# Designing a nanobody against a PaaI family thioesterase

The target is a PaaI family thioesterase from Rhizobium sp. TH135.

Target sequence: MADLLPFELQPPILGQITLTASPTDDFHNLVGTVHGGWIMTMLDTAMALAAQTTLAAGEACMSHETSAKFVKPVRSNAGPVTITGRVISRGRSLITLDGQVQDQNGKLLAHGTSTCVVMAV

Starting nanobody, numbered sequentially and not by an antibody scheme: QVQLVESGGGLVQAGGSLRLSCAASGIVSRIERMGWYRQAPGKERELVAGIFSVVPLTYYADSVKGRFTISRDNAKNTVYLQMNSLKPEDTAVYYCAAEEMDDEITTYWGQGTQVTVSS

This is the structural model for those sequences.
């Protein structure tokens, strides 16, 4: 996925991932806006990576629920967007996350939530 | 709870190499990230490199990319920083850190090891 959807990873901290990516012409619909699938993939990636930064050795997690709301259209010619995934709560067996997509001026374009279940492996 | 012991610092000429080691002991089963920070006199402590326990991500400060490599030995609970092509600007006290997250992040620090790079 990362090879097909290039992004830059900003310095990760425990529980937070920030990506920068530019949508390409290959991911827009007939009216020139970026497909929701691209946006959802970026949100899911940021949130899943953020969850994984909070795993200790011998743990894994699986997404239980991931959802998104699209606030404003993302234009393929509007420049890079910033995608942030953040752990809201890291319980013993459950990780709750939110994420957001912002334009280069900080305007919210989309946001989402995710829940991951922690398992021993 | 977690004790960190750094080793491998010292004096080296510019262009040389050093390898830092950080051994973790105590209750280490919950450590989620380990890394190296450095602090030069009069400057803030900065993250140099980090490695996570599970997610296959490493982080490097821009000033050390391509020259420093972080690695870990899970069996020994030890993290290494291979420092190549050292510059006088790399002179600092290097601190090992280990982080774990419950509801909040807890950071454990080593005592630091001095690295001095002469011109």
């Amino acid at each position: 996925m990362a090879d097909l959807l290039p992004f830059e990873l900003q310095p990760p901290i425990l529980g937070q991932i920030t990506l920068t990516a530019s949508p390409t012409d290959d991911f827009h619909n007939l009216v020139g806006t970026v497909h929701g699938g691209w946006i959802m993939t970026m949100l899911d990636t940021a949130m899943a990576l953020a969850a994984q930064t909070t795993l200790a050795a011998g743990e894994a997690c699986m997404s239980h629920e991931t959802s998104a709301k699209f606030v404003k259209p993302v234009r393929s010619n509007a420049g890079p967007v910033t995608i942030t995934g953040r752990v809201i709560s890291r319980g013993r067996s459950l990780i709750t996350l939110d994420g957001q997509v912002q334009d280069q001026n900080g305007k919210l374009l989309a946001h989402g939530t995710s829940t991951c279940v922690v398992m021993a492996v | 709870q977690v004790q960190l012991v750094e080793s491998g610092g010292g004096l080296v000429q510019a262009g040389g190499s050093l390898r830092l080691s950080c051994a973790a002991s105590g209750i280490v089963s919950r450590i989620e990230r380990m890394g190296w920070y450095r602090q030069a006199p009069g400057k803030e402590r900065e993250l140099v490199a980090g490695i996570f326990s599970v997610v296959p991500l490493t982080y490097y400060a821009d000033s050390v990319k391509g020259r420093f490599t972080i690695s870990r030995d899970n069996a020994k609970n030890t993290v290494y920083l291979q420092m190549n092509s050292l510059k006088p600007e790399d002179t600092a006290v290097y601190y090992c850190a280990a982080e774990e997250m419950d509801d909040e992040i807890t950071t454990y620090w080593g005592q630091g090891t001095q690295v001095t790079v002469s011109s």

Nothing here has been measured: every structure and every outcome is a computed prediction.

Round 1. The binder bearing valine 28 to threonine is predicted to perform like the starting design, which remains the incumbent, our best design so far. Threonine adds a hydroxyl with little change of shape, but neither side chain at this CDR1 position keeps steady contact with the target.

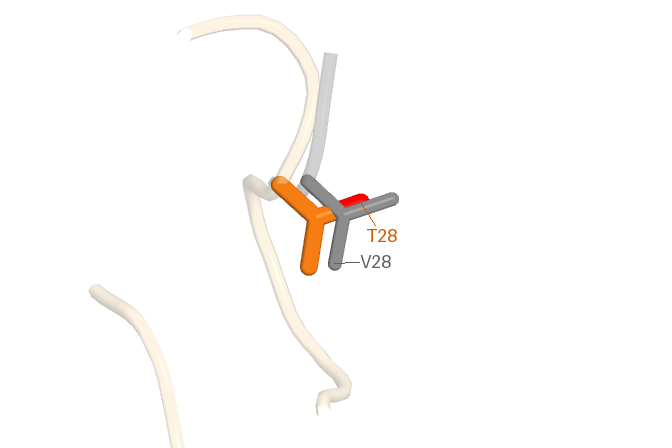
Valine 28 to threonine, with the old side chain gray and the new one orange; target residues, blue in these close-ups, are too distant to appear here. Here and below, any dashes link polar atoms that lie close in one sampled model; the text follows the consensus of the predictions, so the two can differ.

Round 2. Changing arginine 33 to alanine and serine 53 to alanine produces looser predicted binding than the incumbent's. In CDR1, Arg33 grazes target Pro12, Ile13 and Leu14, while Ser53 in CDR2 rests against target Ala56. The double mutant cannot be placed reliably on the target, and we discard it without knowing which substitution does the harm.

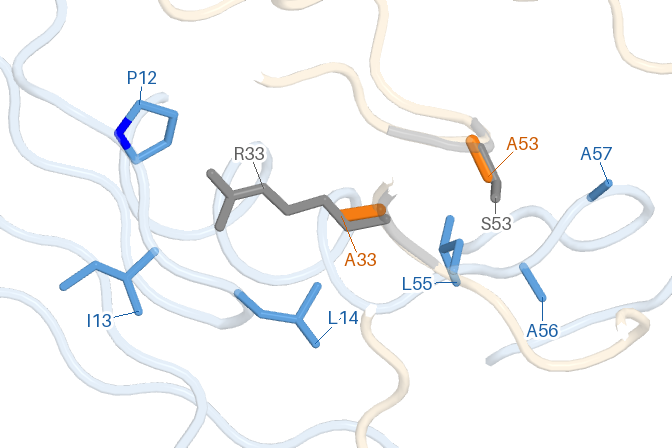
Arginine 33 and serine 53, each to alanine, with target residues Pro12 to Leu14 and Leu55 to Ala57.

Round 3. The valine 54 to tyrosine variant's computed affinity is far lower than the incumbent's. Val54, in CDR2, sets a small hydrophobic side chain against target Leu55 and Ala56. With tyrosine, no dependable binding arrangement emerges. The large ring may not fit, or its hydroxyl may be unwelcome on this nonpolar patch.

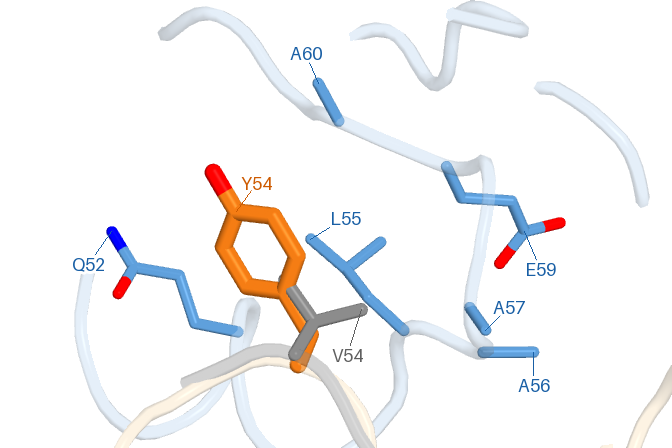
Valine 54 to tyrosine, near target Gln52, Leu55, Ala56 and Ala57.

Round 4. The valine 54 to isoleucine mutant is expected to bind less avidly than the incumbent. Ile54 keeps the contacts with target Leu55 and Ala56 and also reaches Ala57, so touching more of the target need not help. Isoleucine is only one carbon larger than valine, which suggests a tight limit on size. Valine stays.

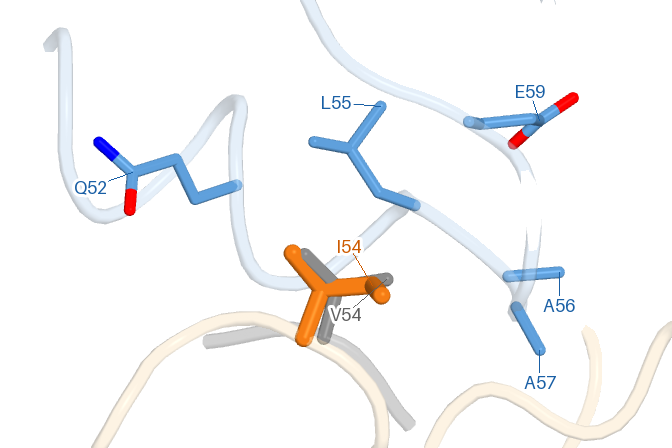
Valine 54 to isoleucine, beside target Leu55, Ala56 and Ala57.

Round 5. Let's talk about aspartate 103 to glutamate. It doesn't change predicted binding. Asp103, in CDR3, only brushes target Arg90, and the longer glutamate finds no lasting partner. A nearby opposite charge does not guarantee a salt bridge, and the incumbent stands.

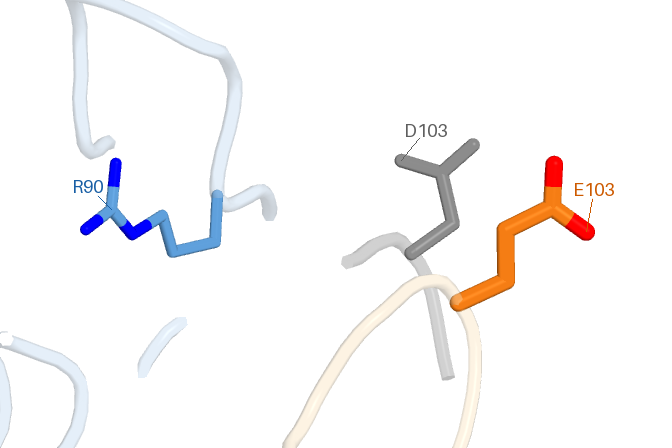
Aspartate 103 to glutamate, with target Arg90.

Round 6. The binder bearing serine 53 to glutamine is predicted to outperform the incumbent. Ser53 lies against target Ala56, whereas Gln53 covers both Ala56 and Ala57. Glutamine is still polar, but its longer chain plausibly offers more surface to these two small residues. We carry Gln53 forward in the new incumbent.

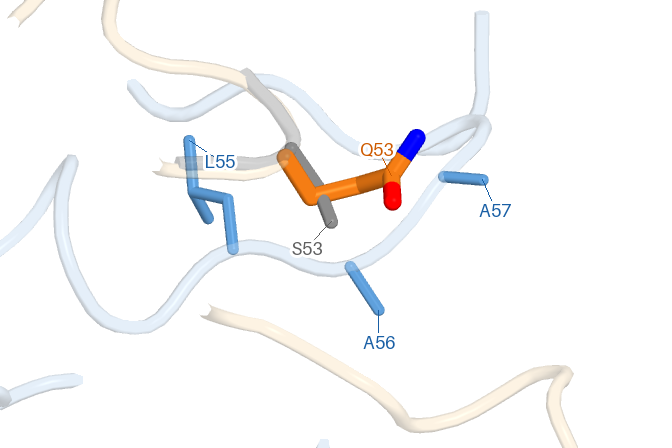
Serine 53 to glutamine, alongside target Leu55, Ala56 and Ala57.

Round 7. Changing valine 54 to phenylalanine produces far looser modelled binding than the incumbent's. Phe54 meets target Leu55 and Ala57 but gives up Ala56. Its neighbours suffer too: binder Glu32 loses target Ala56, and binder Gln53 loses both target alanines. Phenylalanine lacks tyrosine's hydroxyl, so bulk is the likeliest problem common to the three replacements, and we keep valine.

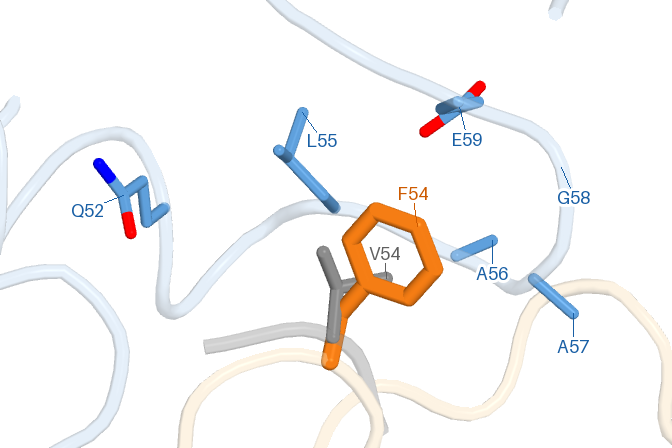
Valine 54 to phenylalanine, with target Gln52 and Leu55 through Glu59.

Round 8. With phenylalanine 52 to serine and aspartate 102 to leucine, predicted affinity is far below the incumbent's. Phe52, in CDR2, spreads its ring across target Pro12, Ile13, Leu14 and Thr53, while Asp102, in CDR3, merely skims target Arg90. The variant has no trustworthy placement and is dropped. Losing the ring is the more plausible cause, although a paired change cannot establish that.

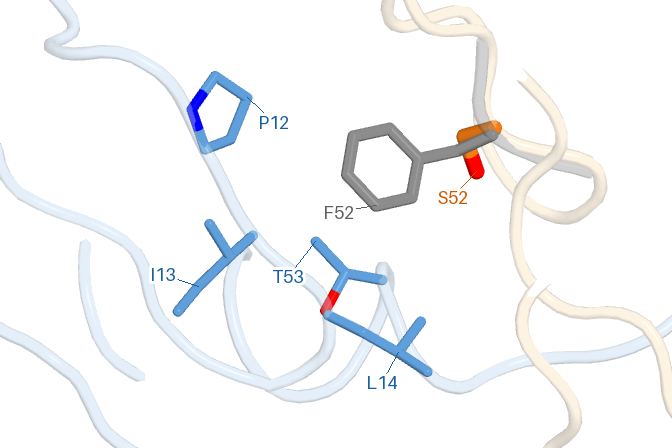
Phenylalanine 52 to serine, overlaid on the earlier design's pose, with target Pro12, Ile13, Leu14 and Thr53.

Round 9. The glutamate 32 to alanine mutant is expected to bind more avidly than the incumbent. Glu32, in CDR1, presses against target Thr54, Leu55 and Ala56, none of which can balance its charge. Ala32 retains only Thr54, but binder Met101 in CDR3 gains contact with target Gly15 and Thr54. Removing the carboxylate probably lowers the cost of shedding water and may make room for the methionine. Ala32 joins the incumbent.

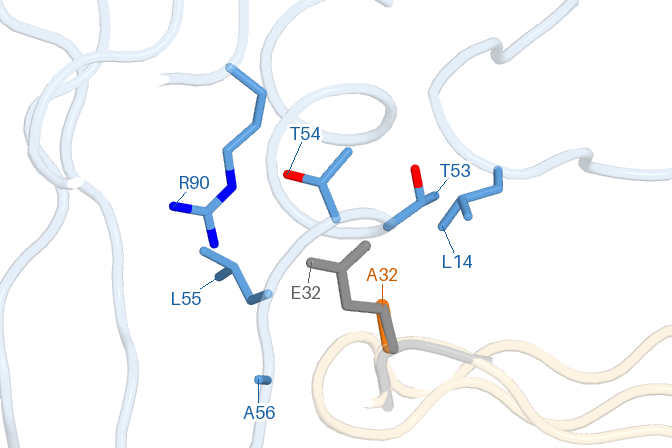
Glutamate 32 to alanine, with target Leu14, Thr53 through Ala56, and Arg90.

Round 10. Let's consider methionine 101 to phenylalanine. It leaves predicted binding about the same. Both side chains contact target Leu14, Thr54 and Val87, and the ring exchanges target Gly15 for Arg90. This largely hydrophobic patch seems to accept either a flexible chain or an aromatic ring. We retain methionine.

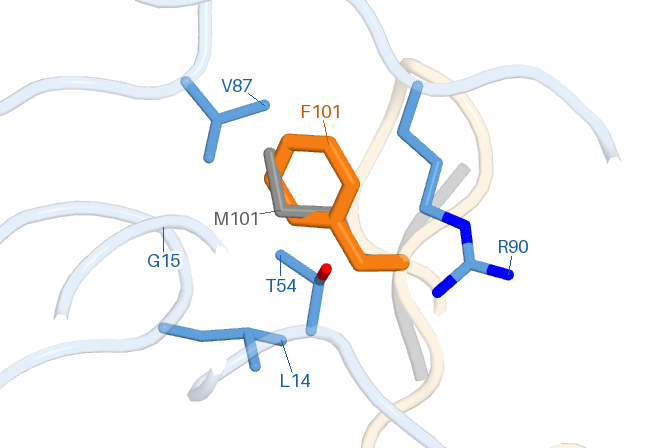
Methionine 101 to phenylalanine, among target Leu14, Gly15, Thr54, Val87 and Arg90.

Round 11. The binder bearing arginine 33 to serine performs like the incumbent in the prediction. In the incumbent, Arg33 hydrogen-bonds to the backbone of target Pro12, whereas Ser33 just grazes target Leu14. Meanwhile, binder Glu99 settles against that leucine and binder Met101 loses target Gly15. Either the hydrogen bond is worth little or the rearrangement offsets its loss. Arginine stays.

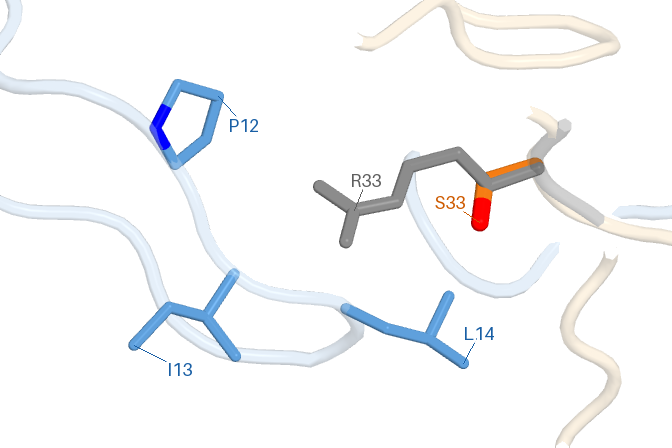
Arginine 33 to serine, next to target Pro12, Ile13 and Leu14.

Round 12. Changing aspartate 103 to glycine produces roughly equivalent computed binding, so the incumbent holds. Asp103 by now forms a hydrogen bond with target Ser89. Glycine forfeits it and only brushes target Arg90, while binder Met101 again leaves target Gly15. Neither lost contact appears essential.

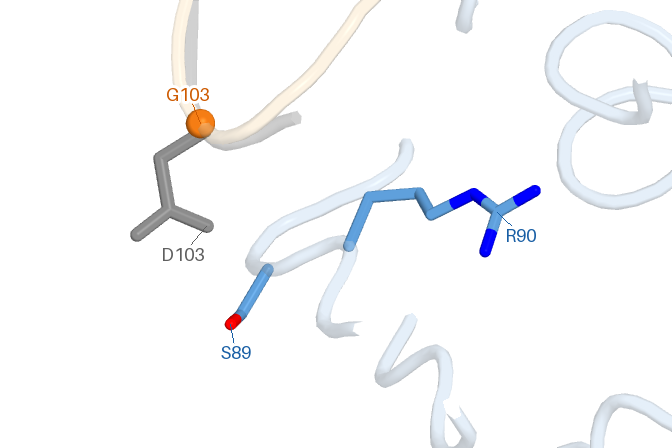
Aspartate 103 to glycine, with target Ser89 and Arg90.

Round 13. The arginine 30 to methionine variant's predicted affinity is about the same as the incumbent's. In the starting design, this CDR1 arginine forms a salt bridge with target Glu59, but in the incumbent it simply sits near the like charge of target Arg92. Methionine removes that possible repulsion and makes glancing contact with target Ala56. The repulsion is presumably mild, and we leave Arg30 in place.

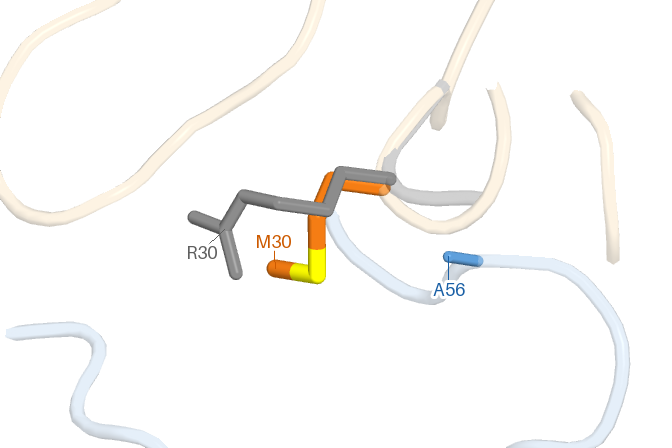
Arginine 30 to methionine, near target Ala56.

Round 14. The aspartate 103 to glutamine mutant is expected to bind much as the incumbent does. The hydrogen bond to target Ser89 gives way to one between the backbones of binder Gln103 and target Arg90. Binder Met101 also gains target Arg90 and loses Gly15. With glutamate, glycine and glutamine all making little difference, position 103 seems indifferent to length and charge. Aspartate remains.

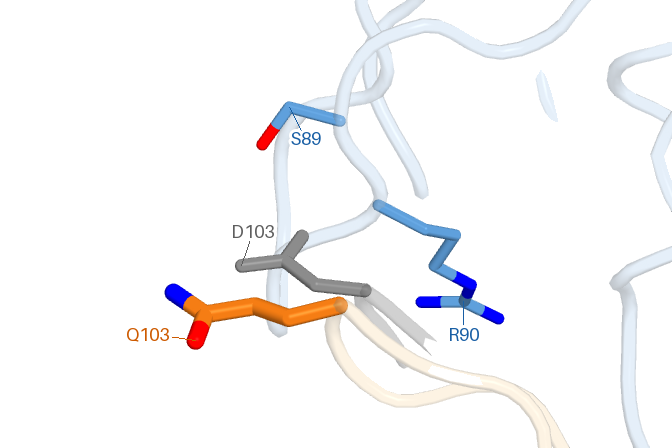
Aspartate 103 to glutamine, beside target Ser89 and Arg90.

Round 15. Let's talk about isoleucine 31 to leucine together with phenylalanine 52 to tryptophan. The pair hurts predicted binding and is set aside. At position 31, in CDR1, either side chain lightly touches target Leu55, Ala56 and Ala57. Trp52 keeps target Pro12 and Thr53 and reaches Leu9, but loses Ile13 and Leu14. Elsewhere, binder Ala32 gains target Leu14 and binder Met101 loses target Gly15. The shifted contacts suggest that the larger ring fits less well, though Leu31 may contribute.

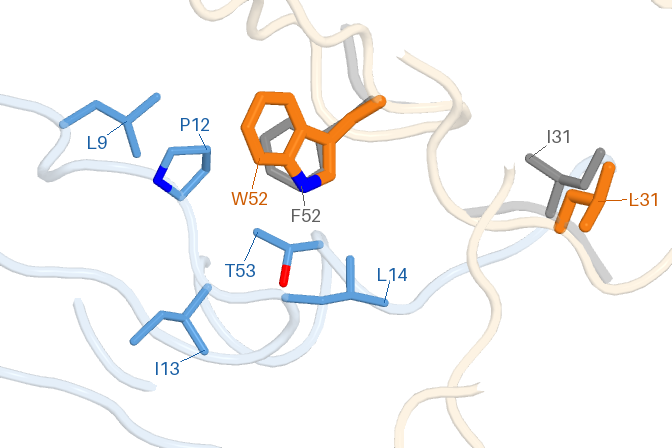
Isoleucine 31 to leucine and phenylalanine 52 to tryptophan, with target Leu9, Pro12, Ile13, Leu14 and Thr53.

Round 16. The binder bearing serine 29 to proline and tyrosine 59 to tryptophan is predicted to perform like the incumbent. In CDR1, Pro29 loses serine's faint contact with target Ala56. In CDR2, Trp59 lies against target Pro11 and Pro12, as tyrosine does. A larger ring brings no evident benefit in this pairing, and neither substitution is kept.

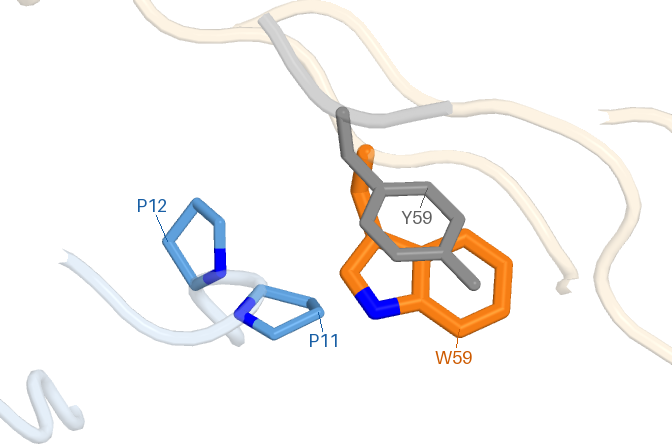
Tyrosine 59 to tryptophan, with target Pro11 and Pro12.

Round 17. Changing tyrosine 59 to valine and aspartate 102 to glycine produces tighter predicted binding than the incumbent's, and both substitutions are adopted. Val59 still meets target Pro11 and Pro12, and Gly102 skims target Arg90 as aspartate does, so the contacts do not explain the gain. A compact side chain may suit the prolines, or glycine may let CDR3 relax, but neither substitution can be credited alone.

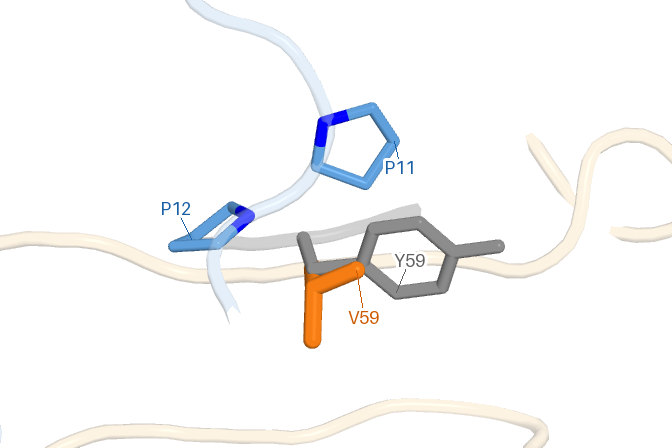
Tyrosine 59 to valine, beside target Pro11 and Pro12.

This last incumbent is the best design overall. It carries glutamate 32 to alanine, serine 53 to glutamine, tyrosine 59 to valine and aspartate 102 to glycine. Its interface is modelled with confidence, and it is predicted to bind far better than the starting nanobody.

Final sequence: QVQLVESGGGLVQAGGSLRLSCAASGIVSRIARMGWYRQAPGKERELVAGIFQVVPLTVYADSVKGRFTISRDNAKNTVYLQMNSLKPEDTAVYYCAAEEMGDEITTYWGQGTQVTVSS

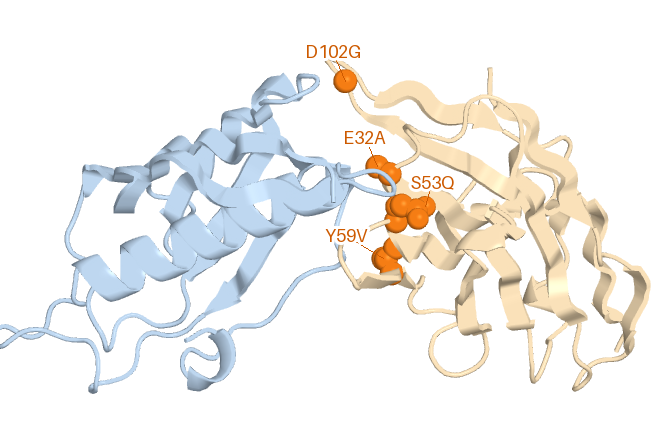
The whole final complex, with the target pale blue, the binder pale orange and the side chains that differ from the start as orange spheres.

What does this target want from a binder? The predictions favor closely fitted, mostly nonpolar contact with two target stretches, Leu9 to Leu14 and Gln52 to Ala57. CDR2 supplies much of it, with phenylalanine favored at 52, glutamine at 53 and compact valine at 54. Binder Val55 and Leu57 also contact these stretches, although neither is tested, and position 59 can cover the target prolines without an aromatic ring.

In CDR1, the predictions prefer small, uncharged alanine to glutamate at 32. In CDR3, either methionine or phenylalanine at 101 serves the patch around target Leu14 and Val87, and the untested Glu99 and Ile105 of the binder meet the same leucine. Glycine at 102 is favored in company with valine at 59.

The clearest thing to avoid is extra bulk at binder position 54. Replacing Phe52 also looks risky, as does putting alanine at both 33 and 53, though that evidence comes from paired substitutions. The single changes tried at 28, 30, 33 and 103 hardly move predicted binding, which suggests that fit at the core matters more here than charges and hydrogen bonds around it.